The target is the bacterial mRNA interferase YafQ.

Target sequence: MKHIRRSTQFKKDYKGAKKSGKNLAELQKVIYQLAAGKQLEPSYNDHPLLGNYRGCRECHIEPDWLLIYKTKETELALVRTGSHSELF

Starting binder sequence: MKKLLRKLIKYIKKAIKLIKKGKIAEKKLKKALRKVEKIGDELIEKYGEGMFYFKMAKVMVLAAEIRTKKLSKKEKLKAAREMLRIAEESLKAA

Folding the sequences together gives this model.
């Protein structure tokens, strides 16, 4: 079970997703699984990132709703969430 | 934080009563569960860090599952009682 930390930008991204009417329970479902150390279903397309997000992973809550995160032994760091155009 | 947790507990307890009533209370049950999810979201926004985040995320996921999945009454009660346990434990620690 990992401790969850949020970046300042993630907090802003989260508010944006809420305002655009996203189903926040679906995001929490993925975060809950990641914090529990569970492997995500293939449909989430979970994979490592390069470049500016080196050391992070990305998964797809929806086809154009991404979660960017880092895992450590005891911590899950929530880095960003949003559309591909918002994050890249 | 204590006020929001008390409110959360209130709506979880309401949901448990409505689950026991069965299918005749389904519309009222879904309304109560949407309130649980909304309060859980507010708790995450305001206080969501560490293990507290994980606890409130679990409450939100369980509430959404009861609201949207085809679960038996027994399964709904198990999920709702788990939500209650988490919320009460969190209030005691707050």
């Amino acid at each position: 079970m990992k401790h969850i930390r949020r970046s300042t930008q993630f907090k802003k991204d989260y508010k944006g997703a809420k305002k655009s009417g996203k189903n926040l329970a679906e995001l929490q479902k993925v975060i809950y699984q990641l914090a529990a150390g569970k492997q995500l279903e293939p449909s989430y397309n979970d994979h490592p990132l390069l470049g500016n997000y080196r050391g992070c992973r990305e998964c797809h809550i929806e086809p154009d709703w991404l979660l960017i995160y880092k895992t450590k032994e005891t911590e899950l760091a929530l880095v960003r969430t949003g559309s591909h155009s918002e994050l890249f | 934080m204590k006020k929001l947790l008390r409110k959360l507990i209130k709506y979880i307890k309401k949901a448990i009563k409505l689950i026991k009533k069965g299918k005749i209370a389904e519309k009222k049950l879904k309304k109560a569960l949407r309130k649980v999810e909304k309060i859980g979201d507010e708790l995450i926004e305001k206080y969501g860090e560490g293990m507290f985040y994980f606890k409130m995320a679990k409450v939100m996921v369980l509430a959404a599952e009861i609201r949207t999945k085809k679960l038996s009454k027994k399964e709904k009660l198990k999920a709702a009682r788990e939500m209650l346990r988490i919320a009460e434990e969190s209030l005691k620690a707050a």

All structures and binding outcomes here are computational predictions, and none has been measured.

What happens with D41H, in the binder's second helix, where Asp41 hydrogen-bonds to the target's Tyr14 and forms a salt bridge with its Lys18?

Prediction: The variant is expected to bind far worse than the starting design. No reliable pose emerges for His41, so a poor fit of the bulkier ring is only a guess.

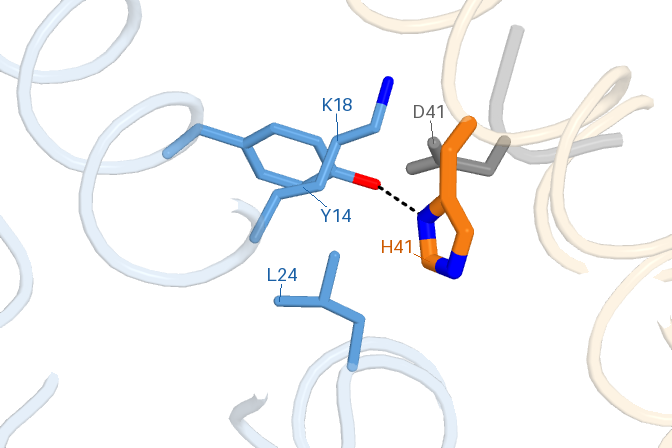
D41H beside target Tyr14, Lys18 and Leu24, with the old side chain gray, the new one orange and target residues blue. Only one of the repeated predictions is pictured each time, with dashes for its possible hydrogen bonds; the text counts only contacts that most of the models share.

What if the same Asp41, paired with target Tyr14 and Lys18, takes the substitution D41T?

Prediction: The calculation favors it, and this variant becomes the template, the design on which further substitutions are made. Thr41 only grazes target Tyr14 and Leu24, while binder Met51, Phe54 and Val61 find new contacts. A compact, partly nonpolar side chain may suit this spot better than a charge.

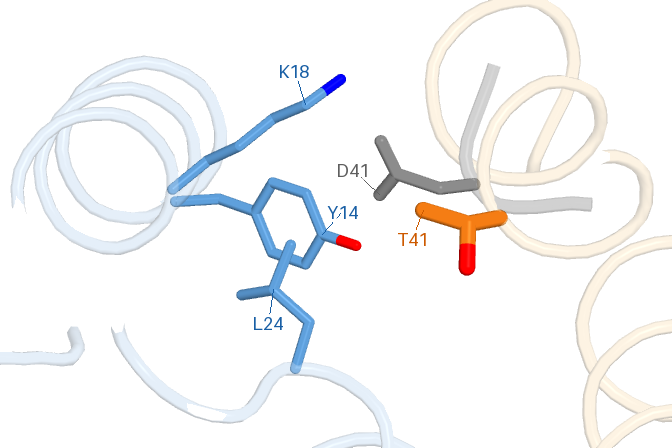
D41T with target Tyr14, Lys18 and Leu24.

How do R34K and M51N fare together? Binder Arg34, in the second helix, has no lasting target contact, while Met51, in the third, rests against target Met1 and His3.

Prediction: The pair is predicted to destabilize the complex greatly. Neither new residue holds onto the target, and the backbone hydrogen bond between binder Gly50 and target Ile4 disappears. Losing methionine's packing is the likelier cause, though neither substitution is tested alone.

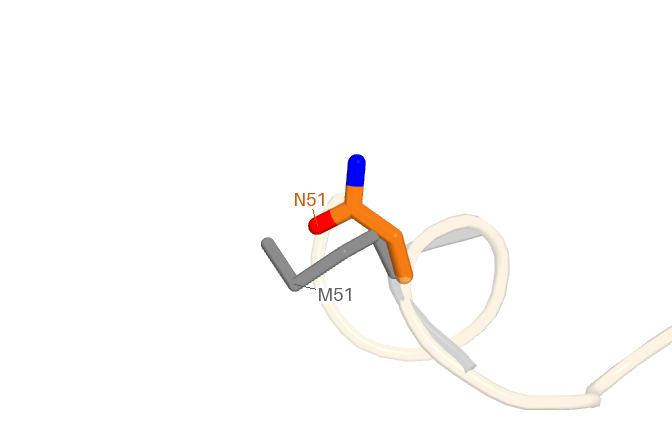
M51N, with the old binder laid onto the new pose and no target residue near enough to draw.

What does M60V do in the binder's third helix, where Met60 lies against target Gln28?

Prediction: Computed binding is essentially unchanged, and the template keeps Met60. The shorter valine makes no persistent contact, suggesting that methionine's contact contributes little here.

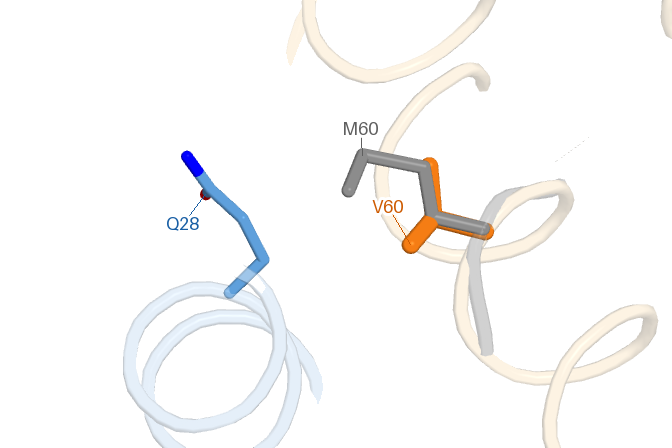
M60V with target Gln28.

Does E42D matter, given that Glu42, in the binder's second helix, has no steady partner on the target?

Prediction: Modelled binding is improved, and Asp42 joins the template. It forms a salt bridge with target Lys18, and neighboring Thr41 settles against target Tyr14 and Lys18. The shorter side chain may place its carboxylate better in this setting.

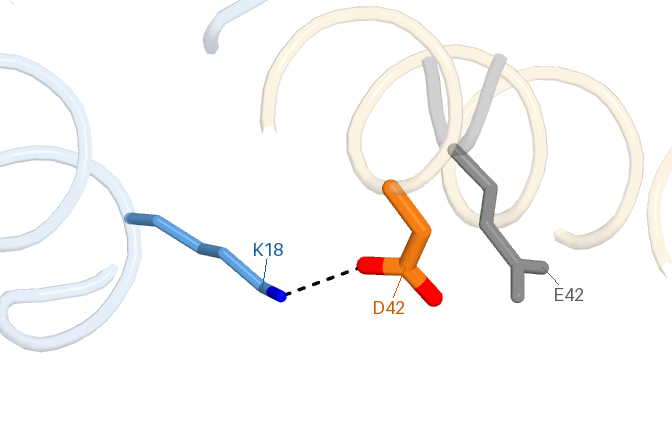
E42D with target Lys18.

What follows from F54T in the binder's third helix, where the Phe54 ring touches target Met1, Tyr32, Ala35 and Ala36?

Prediction: This variant is predicted to bind much more weakly. Thr54 keeps the contact with target Met1 and hydrogen-bonds to the backbone of Lys2, but leaves the rest of the patch. The polar bond probably cannot repay the lost hydrophobic packing.

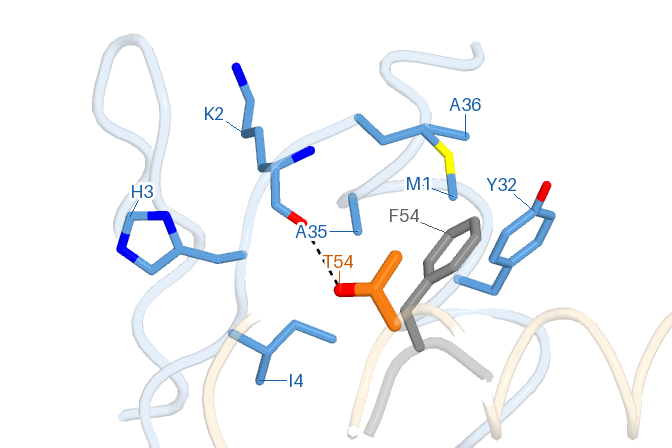
F54T with target Met1, Lys2, Tyr32, Ala35 and Ala36.

How does the complex respond to E37W, where Glu37 of the binder's second helix just brushes target Asn23 and Ala25?

Prediction: The calculation strongly disfavors it. Trp37 reaches target Leu24, but binder Thr41, Ile44 and Met60 lose their packing against target Tyr14, Gln28 and Ala25, respectively. The large indole may make room for itself at their expense.

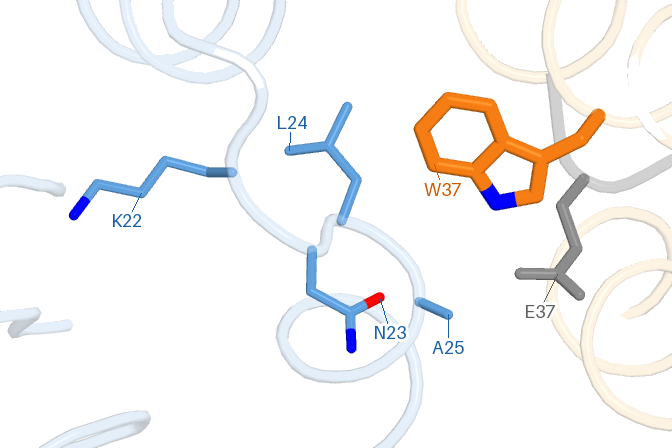
E37W with target Lys22, Asn23, Leu24 and Ala25.

What about T41S, which removes a methyl group from binder Thr41, now nestled among target Tyr14, Lys18 and Leu24?

Prediction: Computed binding is sharply reduced. Ser41 hydrogen-bonds to target Tyr14 but loses the packing. Taken with aspartate and histidine, this suggests that the position rewards a little nonpolar bulk on a small side chain.

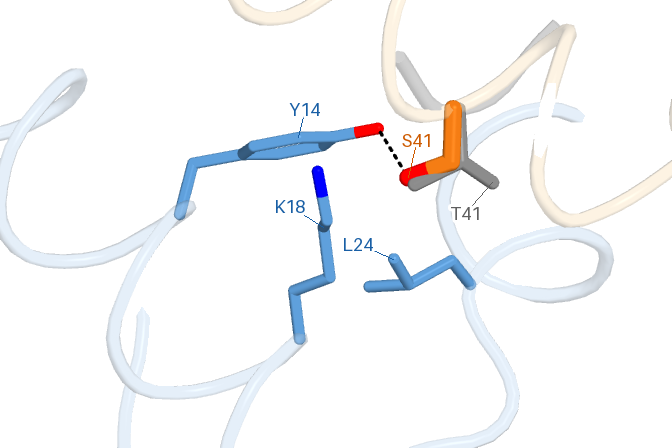
T41S with target Tyr14, Lys18 and Leu24.

What happens when F54V and M60V are combined in the third helix? In the template, Phe54 covers target Met1, Tyr32, Ala35 and Ala36, and Met60 meets target Leu24, Ala25 and Gln28.

Prediction: Together they are predicted to stabilize the complex, and both enter the template. Val54 contacts target Ile4 and Tyr32, Val60 contacts target Ala25 and Gln28, and binder Ala57 and Val61 gain packing. Smaller hydrophobic residues may let the helix sit closer. Valine resembles threonine in shape but lacks its hydroxyl, which may matter at position 54, although neither substitution can take sole credit.

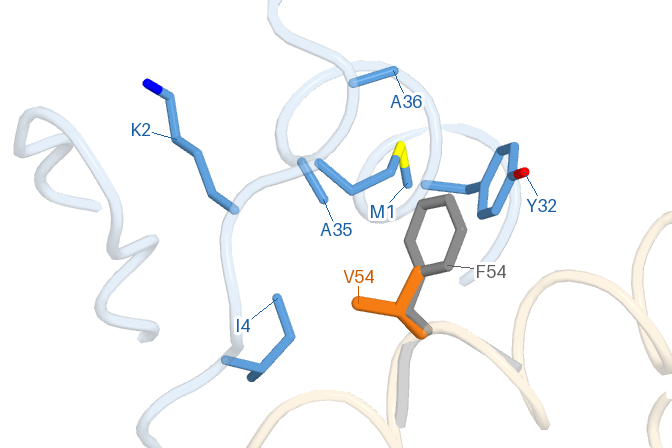
F54V with target Met1, Ile4, Tyr32, Ala35 and Ala36.

What is the effect of Y53M? Tyr53, in the binder's third helix, lies among target Ile4, Arg6, Gln28, Ile31 and Leu78 and hydrogen-bonds to Gln28.

Prediction: The variant is expected to bind worse. Met53 retains target Ile4, Arg6 and Leu78 but loses Gln28 and Ile31. A flexible chain may fit this site less well than a flat ring, though lost contacts alone need not explain the result.

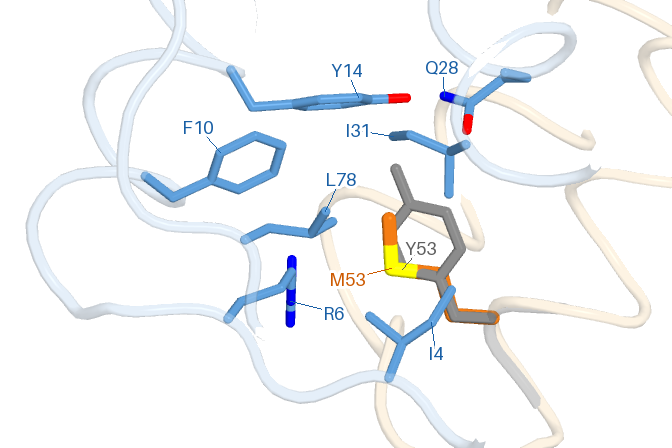
Y53M with target Ile4, Arg6, Gln28, Ile31 and Leu78.

How does G50S fare in the loop between the binder's second and third helices, where Gly50 makes a backbone hydrogen bond to target Ile4?

Prediction: The calculation shows no clear preference, so Gly50 stays. Ser50 makes the same bond, presumably because it needs only main-chain atoms.

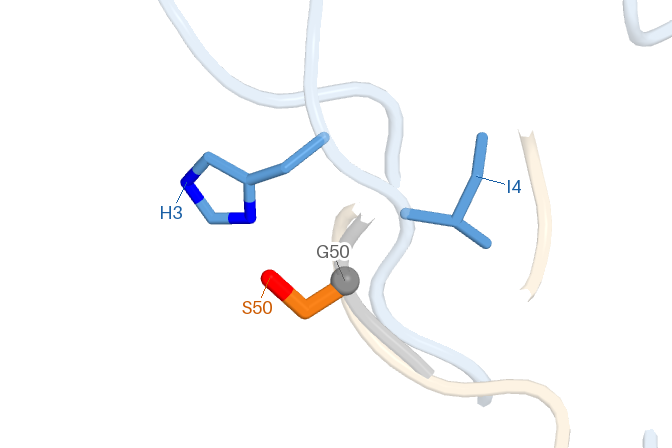
G50S with target His3 and Ile4.

What does V54I bring, adding a carbon where binder Val54 touches target Ile4 and Tyr32?

Prediction: Modelled binding is about the same, and Val54 remains. Ile54 also reaches target Met1, while binder Ala57 parts from target Tyr32, so gain and loss may cancel.

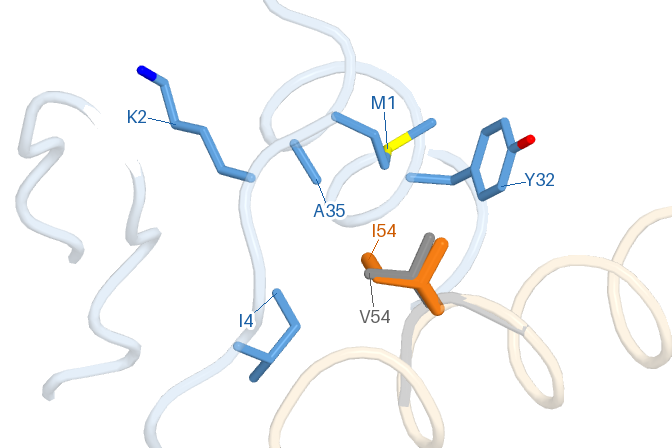
V54I with target Met1, Ile4, Tyr32 and Ala35.

What if E49D shortens Glu49, a binder loop residue that forms salt bridges with target Arg6 and Lys11?

Prediction: Little changes in computed binding, and the template keeps Glu49. Asp49 still pairs with target Arg6, suggesting that the bridge to Lys11 is dispensable.

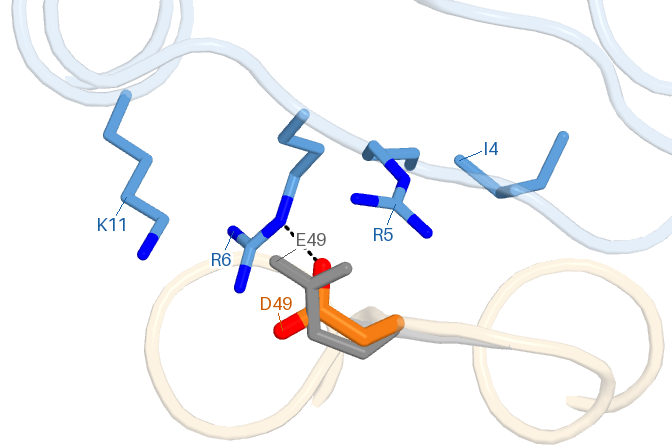
E49D with target Ile4, Arg5, Arg6 and Lys11.

What does D42E do in the present template, restoring glutamate where binder Asp42 pairs with target Lys18?

Prediction: The variant is predicted to bind about equally well, and Asp42 stays. The salt bridge goes, but so does a close approach between the positive charges of binder Lys38 and target Lys18, and Thr41 regains packing against target Tyr14. These effects may offset each other, so aspartate's earlier advantage seems to depend on context.

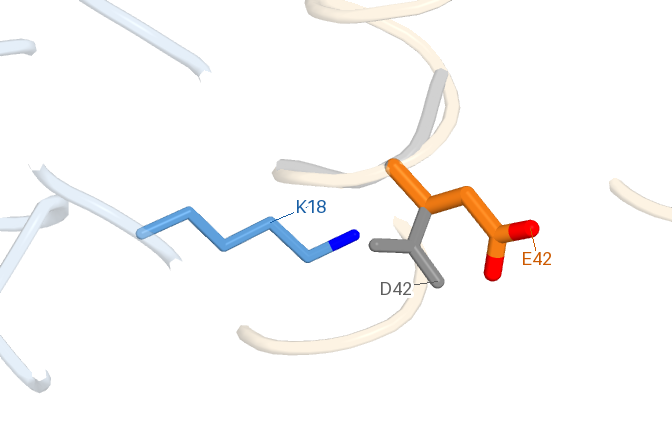
D42E with target Lys18.

What comes of Y53G, which removes the binder side chain lying among target Ile4, Arg6, Gln28, Ile31 and Leu78?

Prediction: Computed binding is roughly unchanged, and the template retains Tyr53. Gly53 scarcely reaches target Ile4, while binder Glu49 engages target Arg6 more fully and Ala57 meets target Gln28. Neighbors may compensate, but the contacts do not really explain why glycine is tolerated when methionine is not.

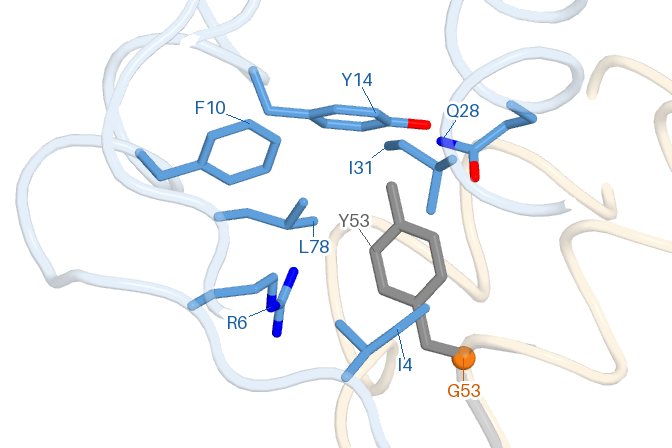
Y53G with target Ile4, Arg6, Gln28, Ile31 and Leu78.

How do D42E and V54L behave together, where binder Asp42 pairs with target Lys18 and Val54 sits against target Ile4 and Tyr32?

Prediction: The calculation is indifferent, and neither is carried forward. Glu42 gives up the salt bridge, while Leu54 extends to target Met1 and Ala35. Since D42E alone is neutral in this template, leucine appears to be another acceptable hydrophobic residue here.

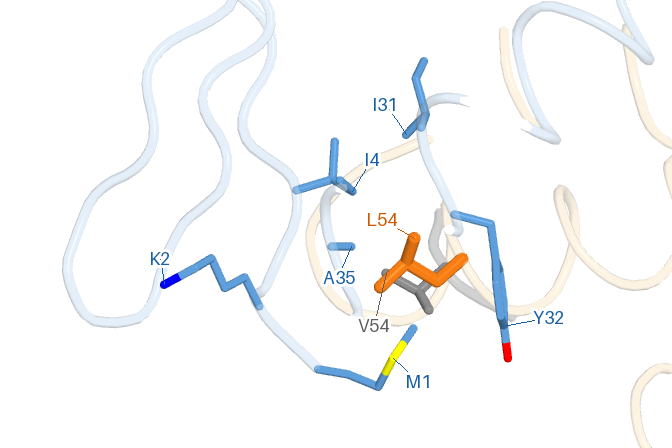
V54L with target Met1, Ile4, Ile31, Tyr32 and Ala35.

The best design overall carries D41T, E42D, F54V and M60V, and is predicted to bind far more tightly than the start.

Final binder sequence: MKKLLRKLIKYIKKAIKLIKKGKIAEKKLKKALRKVEKIGTDLIEKYGEGMFYVKMAKVVVLAAEIRTKKLSKKEKLKAAREMLRIAEESLKAA

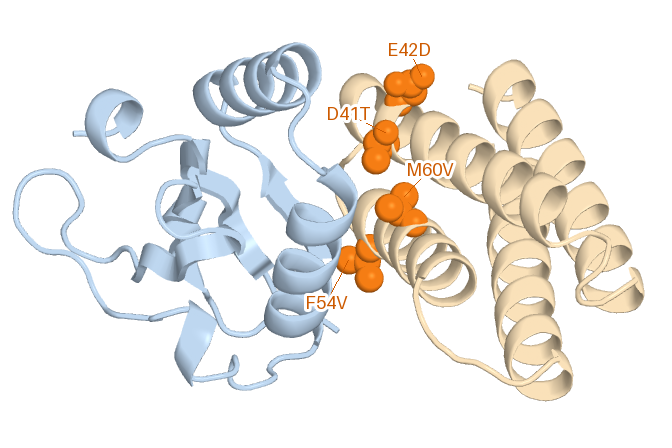
The final complex, with the target pale blue, the binder pale orange and the side chains that differ from the start as orange spheres.

Against YafQ, the predictions favor a second helix with threonine at binder position 41, beside target Tyr14 and Leu24. Binder Asp42 and Glu45 offer negative charge to target Lys18, although either acid serves at position 42 in the final setting. The binder's loop hydrogen-bonds through its backbone to target Ile4 and Arg6, and accepts either acid at 49 and glycine or serine at 50.

On the third helix, the predictions favor nonpolar packing: methionine at 51 against target Met1 and His3, and valine, isoleucine or leucine at 54 against target Ile4 and Tyr32, accompanied by valine at 60. Binder Tyr53 makes broad contact, yet glycine does about as well. The calculation disfavors histidine or serine at 41, tryptophan at 37, methionine at 53, threonine at 54, and asparagine at 51, at least when paired with R34K.